A site that mixes oily side chains with polar amides and exposed backbone poses a double problem: a binder has to cover the nonpolar surface while replacing the hydrogen bonds to water that it takes away. The target here was a DUF222 domain-containing protein from Pseudonocardia, possibly a single domain of it, and the binder was a nanobody. All structures and binding effects were computed, so however plausible, they remain unmeasured predictions.

Target sequence: MSPSTNQPLLTPRHLAMLRAVAAGRGEALCGCEPDLLIDGRFCDHLATHELFHAGLIITAEPGPIGRRVAADITDIGRQALTVA

Starting nanobody: QVQLVESGGGSVQAGGSLRLSCAASGVIFVIEYQGWFRQAPGKQREFVAAITLKGGSTYYADSVKGRFTITRDNAKNTMYLQMDSLKPEDTAVYYCNAITKLPDPSLSLYWGQGTQVTVSS

Predicted starting complex, target first:
């Protein structure tokens, strides 16, 4: 999925995921396309990919495939919440 | 519908400078934020810099602080990225993006097609 061919709409689902990550409730499962867990539960894969690809969330540190690390909101992600 | 067009990419020797532009067009009354991201071969797209239209605040990735400067010309609806002291590690496709506010709680995210920057040692 290339960002150059898609212009994703940030829906209330995306914004709820962002709020949870900003509250420190997010973990990422490291890999080529990281997965996001909120309170230990996997989130929708497409929405997760869109948030990572748009640069609204990041992994707190790099890790090998399969390692859980904290997920952090970026400054751009924080500003999206302010606009919302 | 907002369209973003990047320009100013090219090849330069290490230590050199480039200035990227991102021109926005379309019917737009709610562009709140614009930014630059980059993607090197084999790597994920990474944040470079952003500017808010409210207050003109700027944000930079640590790897580019002190070397890159983001600015915006509101009259031209154009965002710029001045890149100084370029390193081979800065080689990537650079994308601009914009976030617009919609009447419901949704936001629209727009991306340009990208411009190649190549820094030779």
């Amino acid at each position: 999925m290339s960002p150059s061919t898609n212009q994703p709409l940030l829906t209330p689902r995306h914004l709820a995921m962002l709020r949870a990550v900003a509250a420190g409730r997010g973990e990422a499962l490291c890999g080529c396309e990281p997965d996001l867990l909120i309170d230990g539960r996997f989130c929708d894969h497409l929405a997760t990919h869109e948030l990572f690809h748009a640069g609204l969330i990041i992994t707190a540190e790099p890790g090998p495939i399969g390692r859980r690390v904290a997920a952090d909101i970026t400054d751009i992600g924080r500003q999206a919440l302010t606009v919302a | 519908q907002v369209q973003l067009v990047e320009s100013g990419g090219g090849s330069v020797q290490a230590g050199g400078s480039l200035r990227l532009s991102c021109a926005a067009s379309g019917v737009i009354f709610v562009i709140e934020y614009q930014g630059w991201f980059r993607q090197a071969p084999g790597k994920q797209r990474e944040f470079v810099a952003a500017i808010t239209l409210k207050g003109g605040s700027t944000y930079y990735a640590d790897s580019v602080k002190g070397r890159f400067t983001i600015t915006r010309d509101n009259a031209k609806n154009t965002m710029y990225l001045q890149m100084d002291s370029l390193k081979p590690e800065d080689t990537a496709v650079y994308y601009c993006n914009a976030i617009t506010k919609l009447p419901d709680p949704s936001l629209s995210l727009y991306w340009g097609q990208g411009t190649q920057v190549t820094v030779s040692s």

Residues are numbered sequentially along each chain, without an antibody numbering scheme. Every mutation was made in the nanobody, on the best design so far, called the current lead. The starting design could not be placed reliably on the target.

The S106T and S108E mutant, altered in CDR3, was predicted to be the weaker binder beside the starting design. It added a branched side chain and a negative charge, but with neither design reliably docked, no contact could explain the decline.

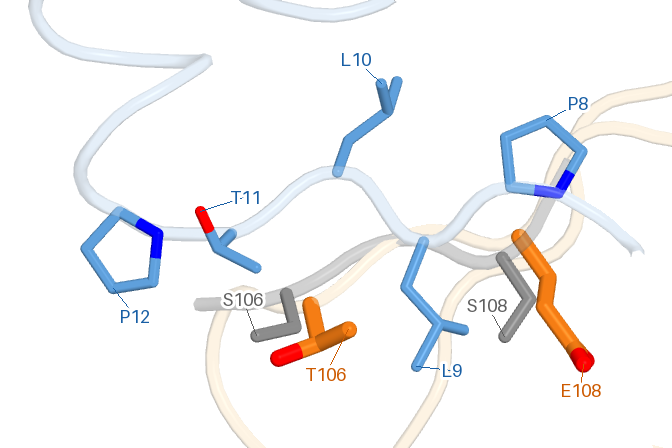
S106T and S108E near target residues P8 to P12, with old side chains gray, new ones orange and the target's residues blue. The close-ups each come from a single predicted structure, whose polar contacts are dashed; a bond that most other predictions lack is treated as absent in the text.

S108R, also made on the starting design, was likely detrimental to binding. Arginine offered length and a positive charge in place of a small hydroxyl, yet the placement remained uncertain and the cause unclear.

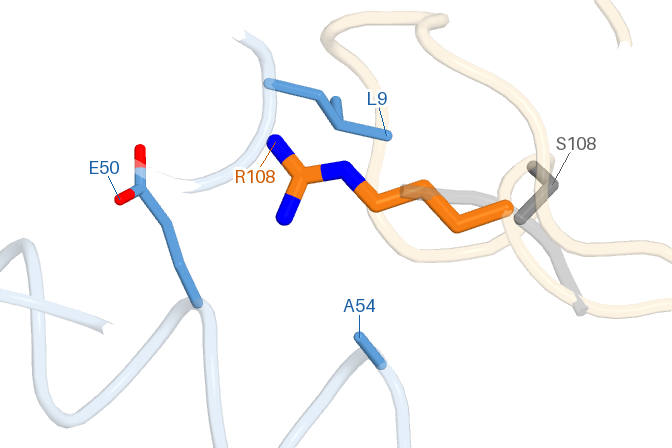
S108R with target residues L9, E50 and A54, the old binder laid onto the new pose.

With P105D in CDR3, the modelled association was stronger than for the starting design, and this mutant became the current lead. A pose now emerged in which D105 only grazed the target's L10 and L15. Such light contact suggested an effect on the loop itself, since removing proline frees the backbone and restores an amide hydrogen.

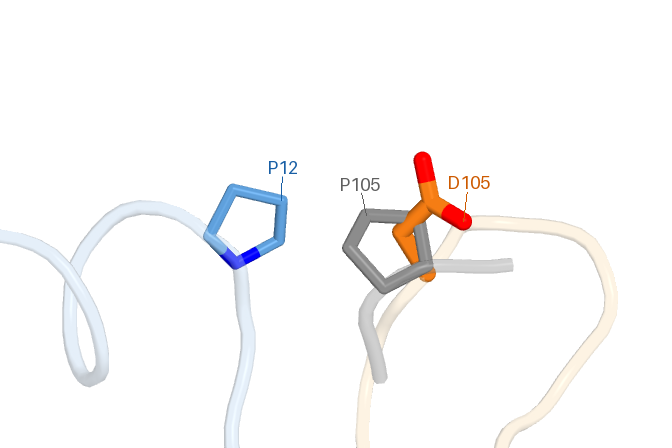
P105D beside the target's P12.

Predicted affinity after L102V and L109I, both in CDR3, improved, and the pair was carried forward. Position 102 brushed the target's L9 before and after. L109 had lain against the target's P8 and shared a backbone hydrogen bond with it, whereas I109 rested on the target's L10 and L56. The nanobody's K101 also gained contact with the target's V83. Nonpolar burial plausibly helped, but neither mutation could be credited alone.

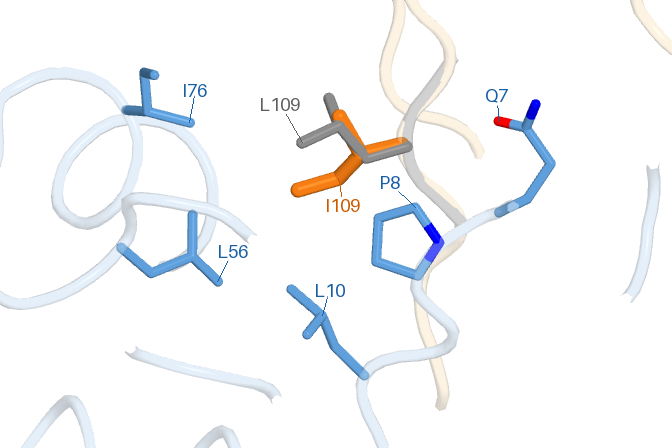
L109I among target residues Q7, P8, L10, L56 and I76.

Built from that lead, the K101Y and D105I mutant was expected to be a much weaker binder. K101 had leaned on the target's V83, while D105 skimmed its L10, P12 and L15. Replacing both charges with more hydrophobic groups left no dependable pose, and the blame could not be divided.

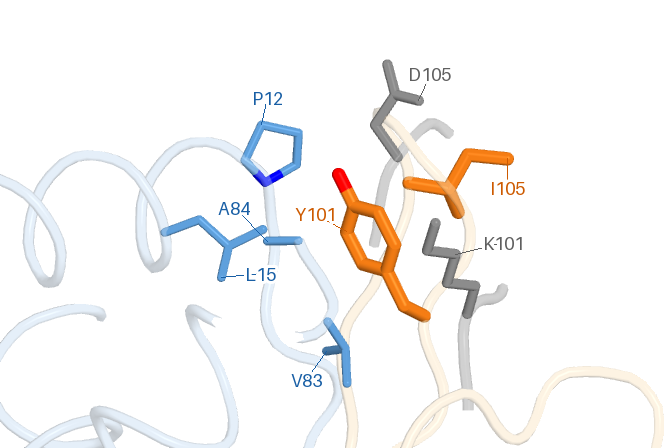
K101Y and D105I with target residues P12, L15, V83 and A84.

K101R with S106I was likely very detrimental to binding. In the current lead, K101 met the target's V83 and S106, also in CDR3, met its L9. The mutant could no longer be docked with confidence, although it retained the positive charge. Either bulkier side chain might have disturbed the loop.

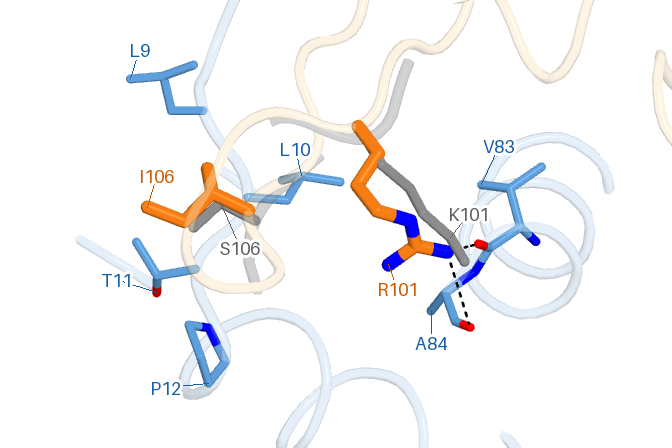
S106I and K101R with target residues L9 to P12, V83 and A84.

In the E32M mutant, altered in CDR1, the computed association was far weaker than in the current lead. E32 had rested against the target's V83. Methionine might seem a natural partner for valine, but the pose became unreliable, hinting that the carboxylate did something the contacts did not reveal.

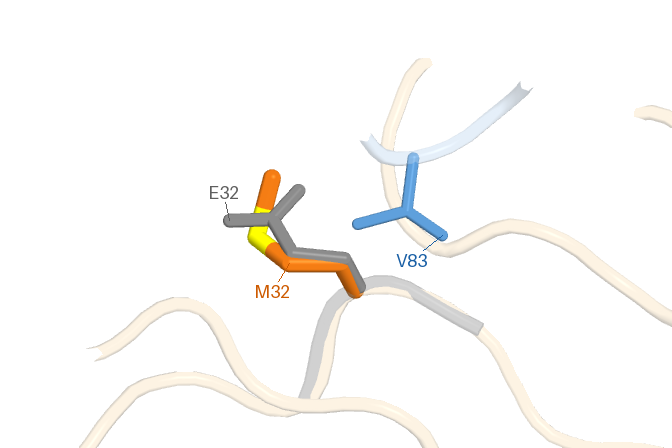
E32M near the target's V83, the mutant laid onto the earlier design's pose.

Predicted affinity after K101G alone fell sharply. Glycine removed the side chain that had touched the target's V83 and made the backbone more flexible, and no trustworthy pose remained. Since the tyrosine and arginine mutants had also lost their poses, albeit with second mutations, lysine's particular combination of slender chain and terminal charge may have mattered.

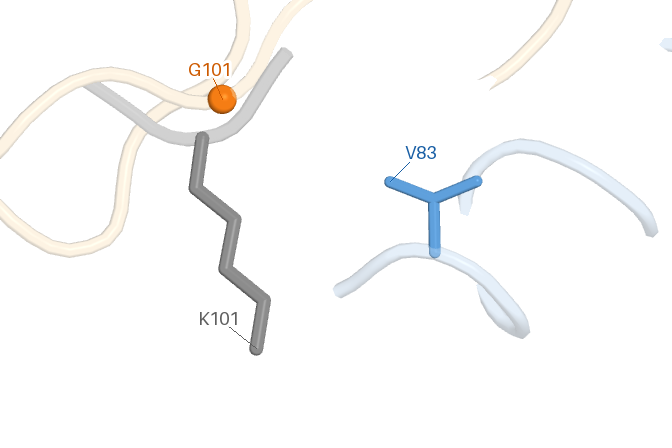
K101G beside the target's V83.

S108R, this time built from the current lead, was predicted to be the stronger binder and was kept. Serine had only skirted the target's P8 and L9. Arginine lay along its Q7 and L9 and hydrogen-bonded to the Q7 backbone. The nanobody's I109 also gained contact with the target's P8, and framework residue F37 with its Q79. The same mutation had hurt the starting design, so arginine probably paid off only once the loop was suitably positioned.

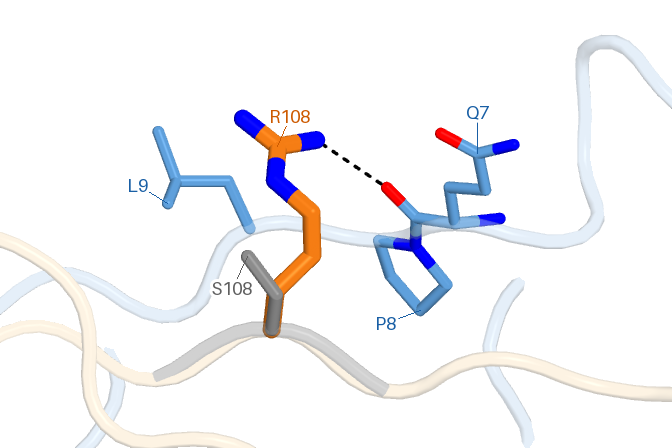
S108R with target residues Q7, P8 and L9.

I109M was likely beneficial for binding and gave the next lead. Isoleucine by then had a backbone hydrogen bond to the target's P8 and touched its P8 and L10. Methionine preserved all of this and also reached the target's I76, presumably because it is longer and unbranched. In the nanobody framework, R45 gained contact with that same I76, and F47 a backbone hydrogen bond to the target's D75. The nanobody's I99 and L107 lost contact with the target's Q79 and A80, respectively.

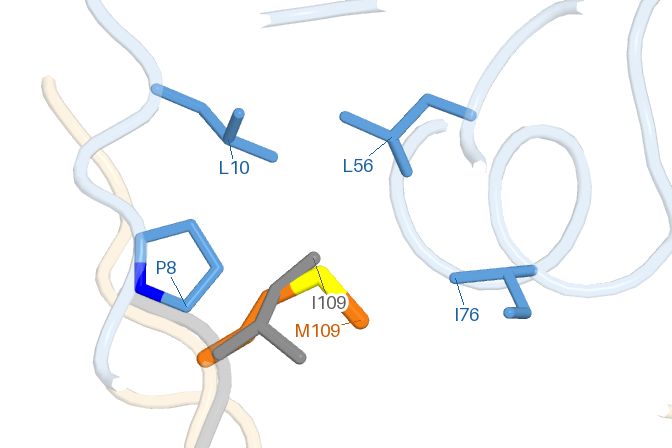
I109M among target residues P8, L10, L56 and I76.

In the D105Y and Y110D mutant, the modelled association was far weaker than in the current lead. Tyrosine at 105 still made only glancing contacts, near the target's L10, P12 and L15. At 110, in CDR3, a ring lying against the target's Q7 gave way to a short carboxylate that scarcely reached it. The nanobody's R108 also lost its hydrogen bond and its packing. Damage around Q7 was a plausible cause, though the two mutations were not separated.

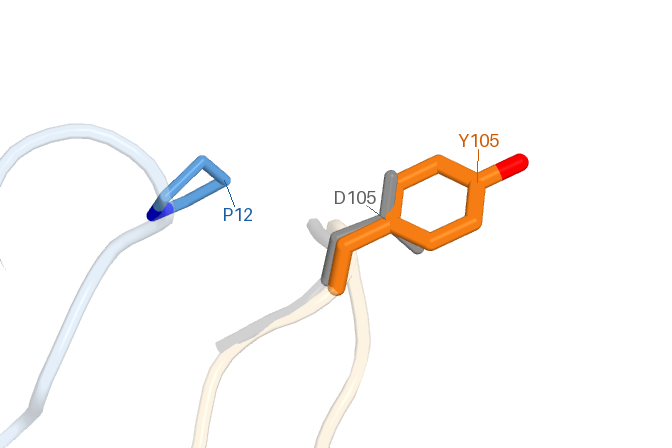
D105Y beside the target's P12.

Computed affinity after I99L, in CDR3, was reduced. Isoleucine had touched the target's V83, while leucine touched its Q79, A80 and V83, and the nanobody's Q44 newly met the target's I58. The extra contacts did not explain the loss; isoleucine's branching close to the backbone may have supported the loop better.

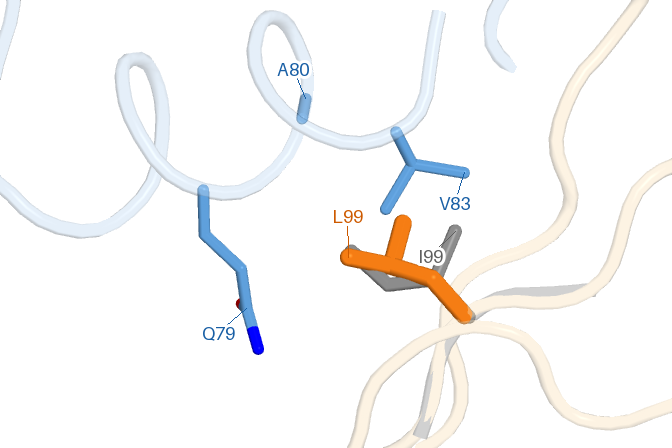
I99L with target residues Q79, A80 and V83.

The A50V and D105L mutant was expected to be the weaker binder. Position 50, in CDR2, remained at the fringe of the target's Q79, and position 105 at the fringe of its P12 and L15. Both side chains became more hydrophobic without gaining real packing, and the contacts did not show which was at fault.

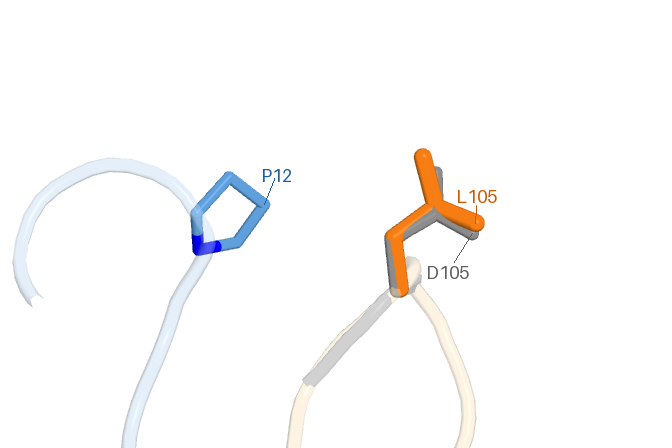
D105L beside the target's P12.

M109L was likely detrimental relative to the current lead. Leucine held the backbone hydrogen bond to the target's P8 and the contacts with its P8 and L10, but fell short of its I76, which the nanobody's R45 also lost. Renewed contacts from the nanobody's I99 and L107 evidently did not compensate. Together with the isoleucine comparison, this suggested that methionine's reach was what counted.

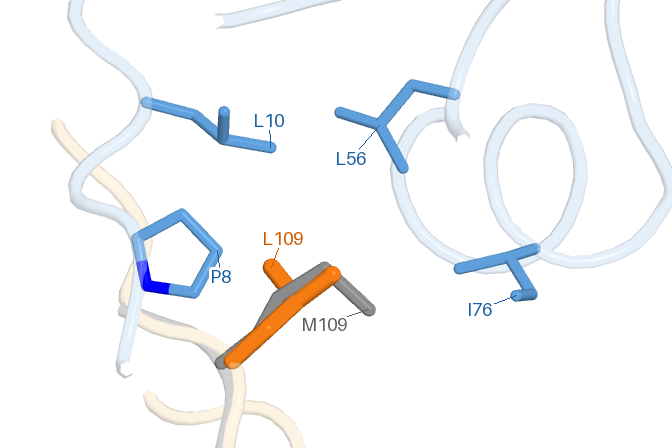
M109L among target residues P8, L10, L56 and I76.

With Y110L, the predicted association was much weaker than in the current lead. Leucine still lay against the target's Q7, while the nanobody's V2 gained a backbone hydrogen bond to Q7 and M109 reached the target's L56. These contacts did not account for the drop. A flat ring may suit the glutamine amide better, which would also fit the mutant containing Y110D.

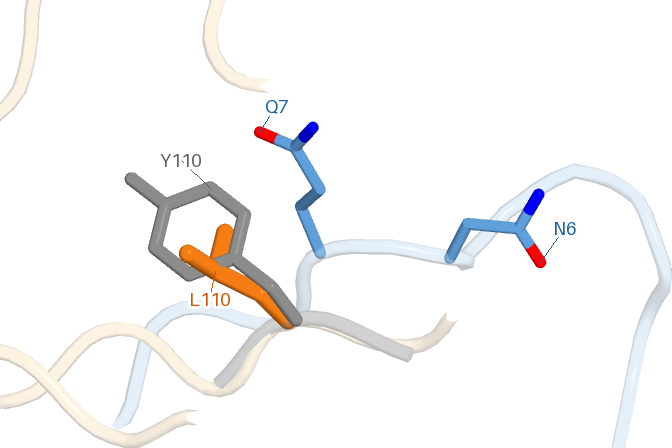
Y110L with target residues N6 and Q7.

Modelled affinity after Y33W, in CDR1, was reduced. Tyrosine had hydrogen-bonded to the target's Q79 and nestled against its Q79 and V83. Tryptophan kept the packing and added the target's T82, but lost the hydrogen bond. Several contacts formed elsewhere, while the nanobody's E32 left V83 and its F47 left Q79. The larger ring apparently could not make up for the missing polar interaction.

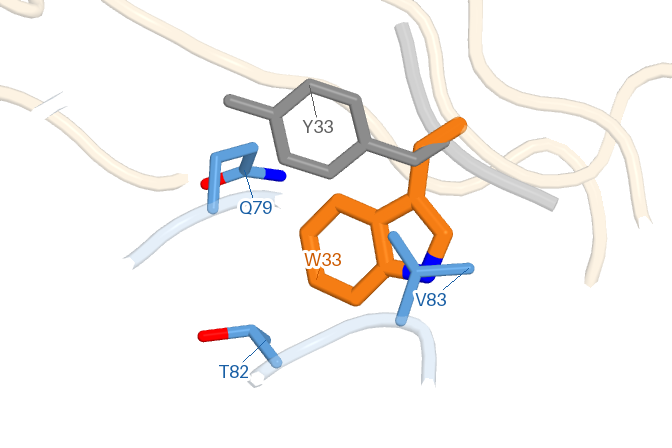
Y33W with target residues Q79, T82 and V83.

The Y33F mutant was predicted to be a far weaker binder than the current lead. Removing just the hydroxyl cost both the hydrogen bond and the packing with the target's Q79, leaving only its V83, despite new contacts from the nanobody's V2 and M109. The hydroxyl therefore seemed important, and tryptophan may have suffered less because it still touched Q79.

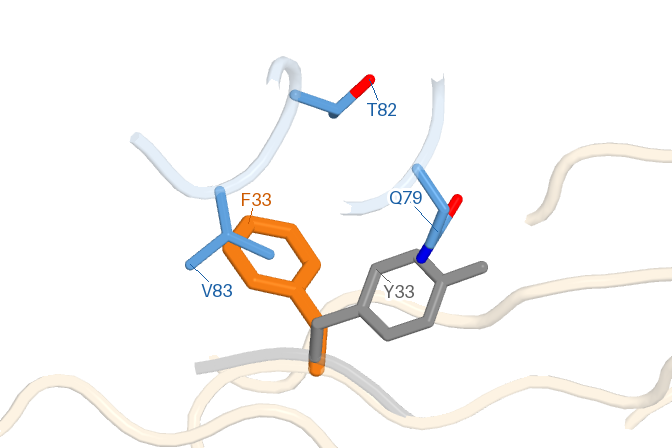
Y33F with target residues Q79, T82 and V83.

The best design overall carried L102V, P105D, S108R and L109M, the last reached by way of isoleucine. It had a confidently modelled interface and was predicted to bind far better than the starting nanobody.

Final nanobody: QVQLVESGGGSVQAGGSLRLSCAASGVIFVIEYQGWFRQAPGKQREFVAAITLKGGSTYYADSVKGRFTITRDNAKNTMYLQMDSLKPEDTAVYYCNAITKVPDDSLRMYWGQGTQVTVSS

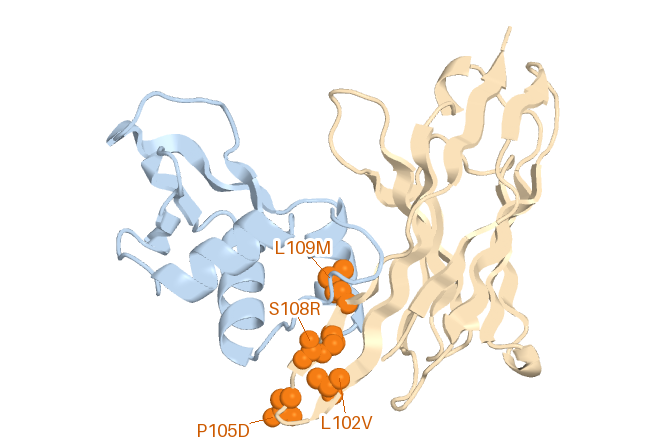
The whole final complex, with the target pale blue, the binder pale orange and side chains that differ from the start shown as orange spheres.

Taken together, the predictions favored a binder that gripped both the target's N-terminal loop and its helix around I76 to V83. Along the loop, the nanobody's L107 and M109 made backbone hydrogen bonds with the target's L10 and P8. Position 109 did best with a long, unbranched nonpolar side chain that also reached the target's I76. The target's Q7 was best served by arginine at 108, once the pose was established, and by tyrosine at 110.

On the helix, the predictions favored tyrosine at 33, with its hydroxyl bonded to the target's Q79, and the retention of E32, I99 and K101 around the target's V83. Framework residues F37, R45, F47 and W111 together covered the target's D75, I76 and Q79, although none was varied. At the peripheral position 105, aspartate was preferred to proline, and hydrophobic replacements appeared only in double mutants that fared worse. The changes to avoid were removing the hydroxyl at 33, the ring at 110 or the charged side chains at 32 and 101, and adding nonpolar bulk merely because a hydrophobic target residue lay nearby.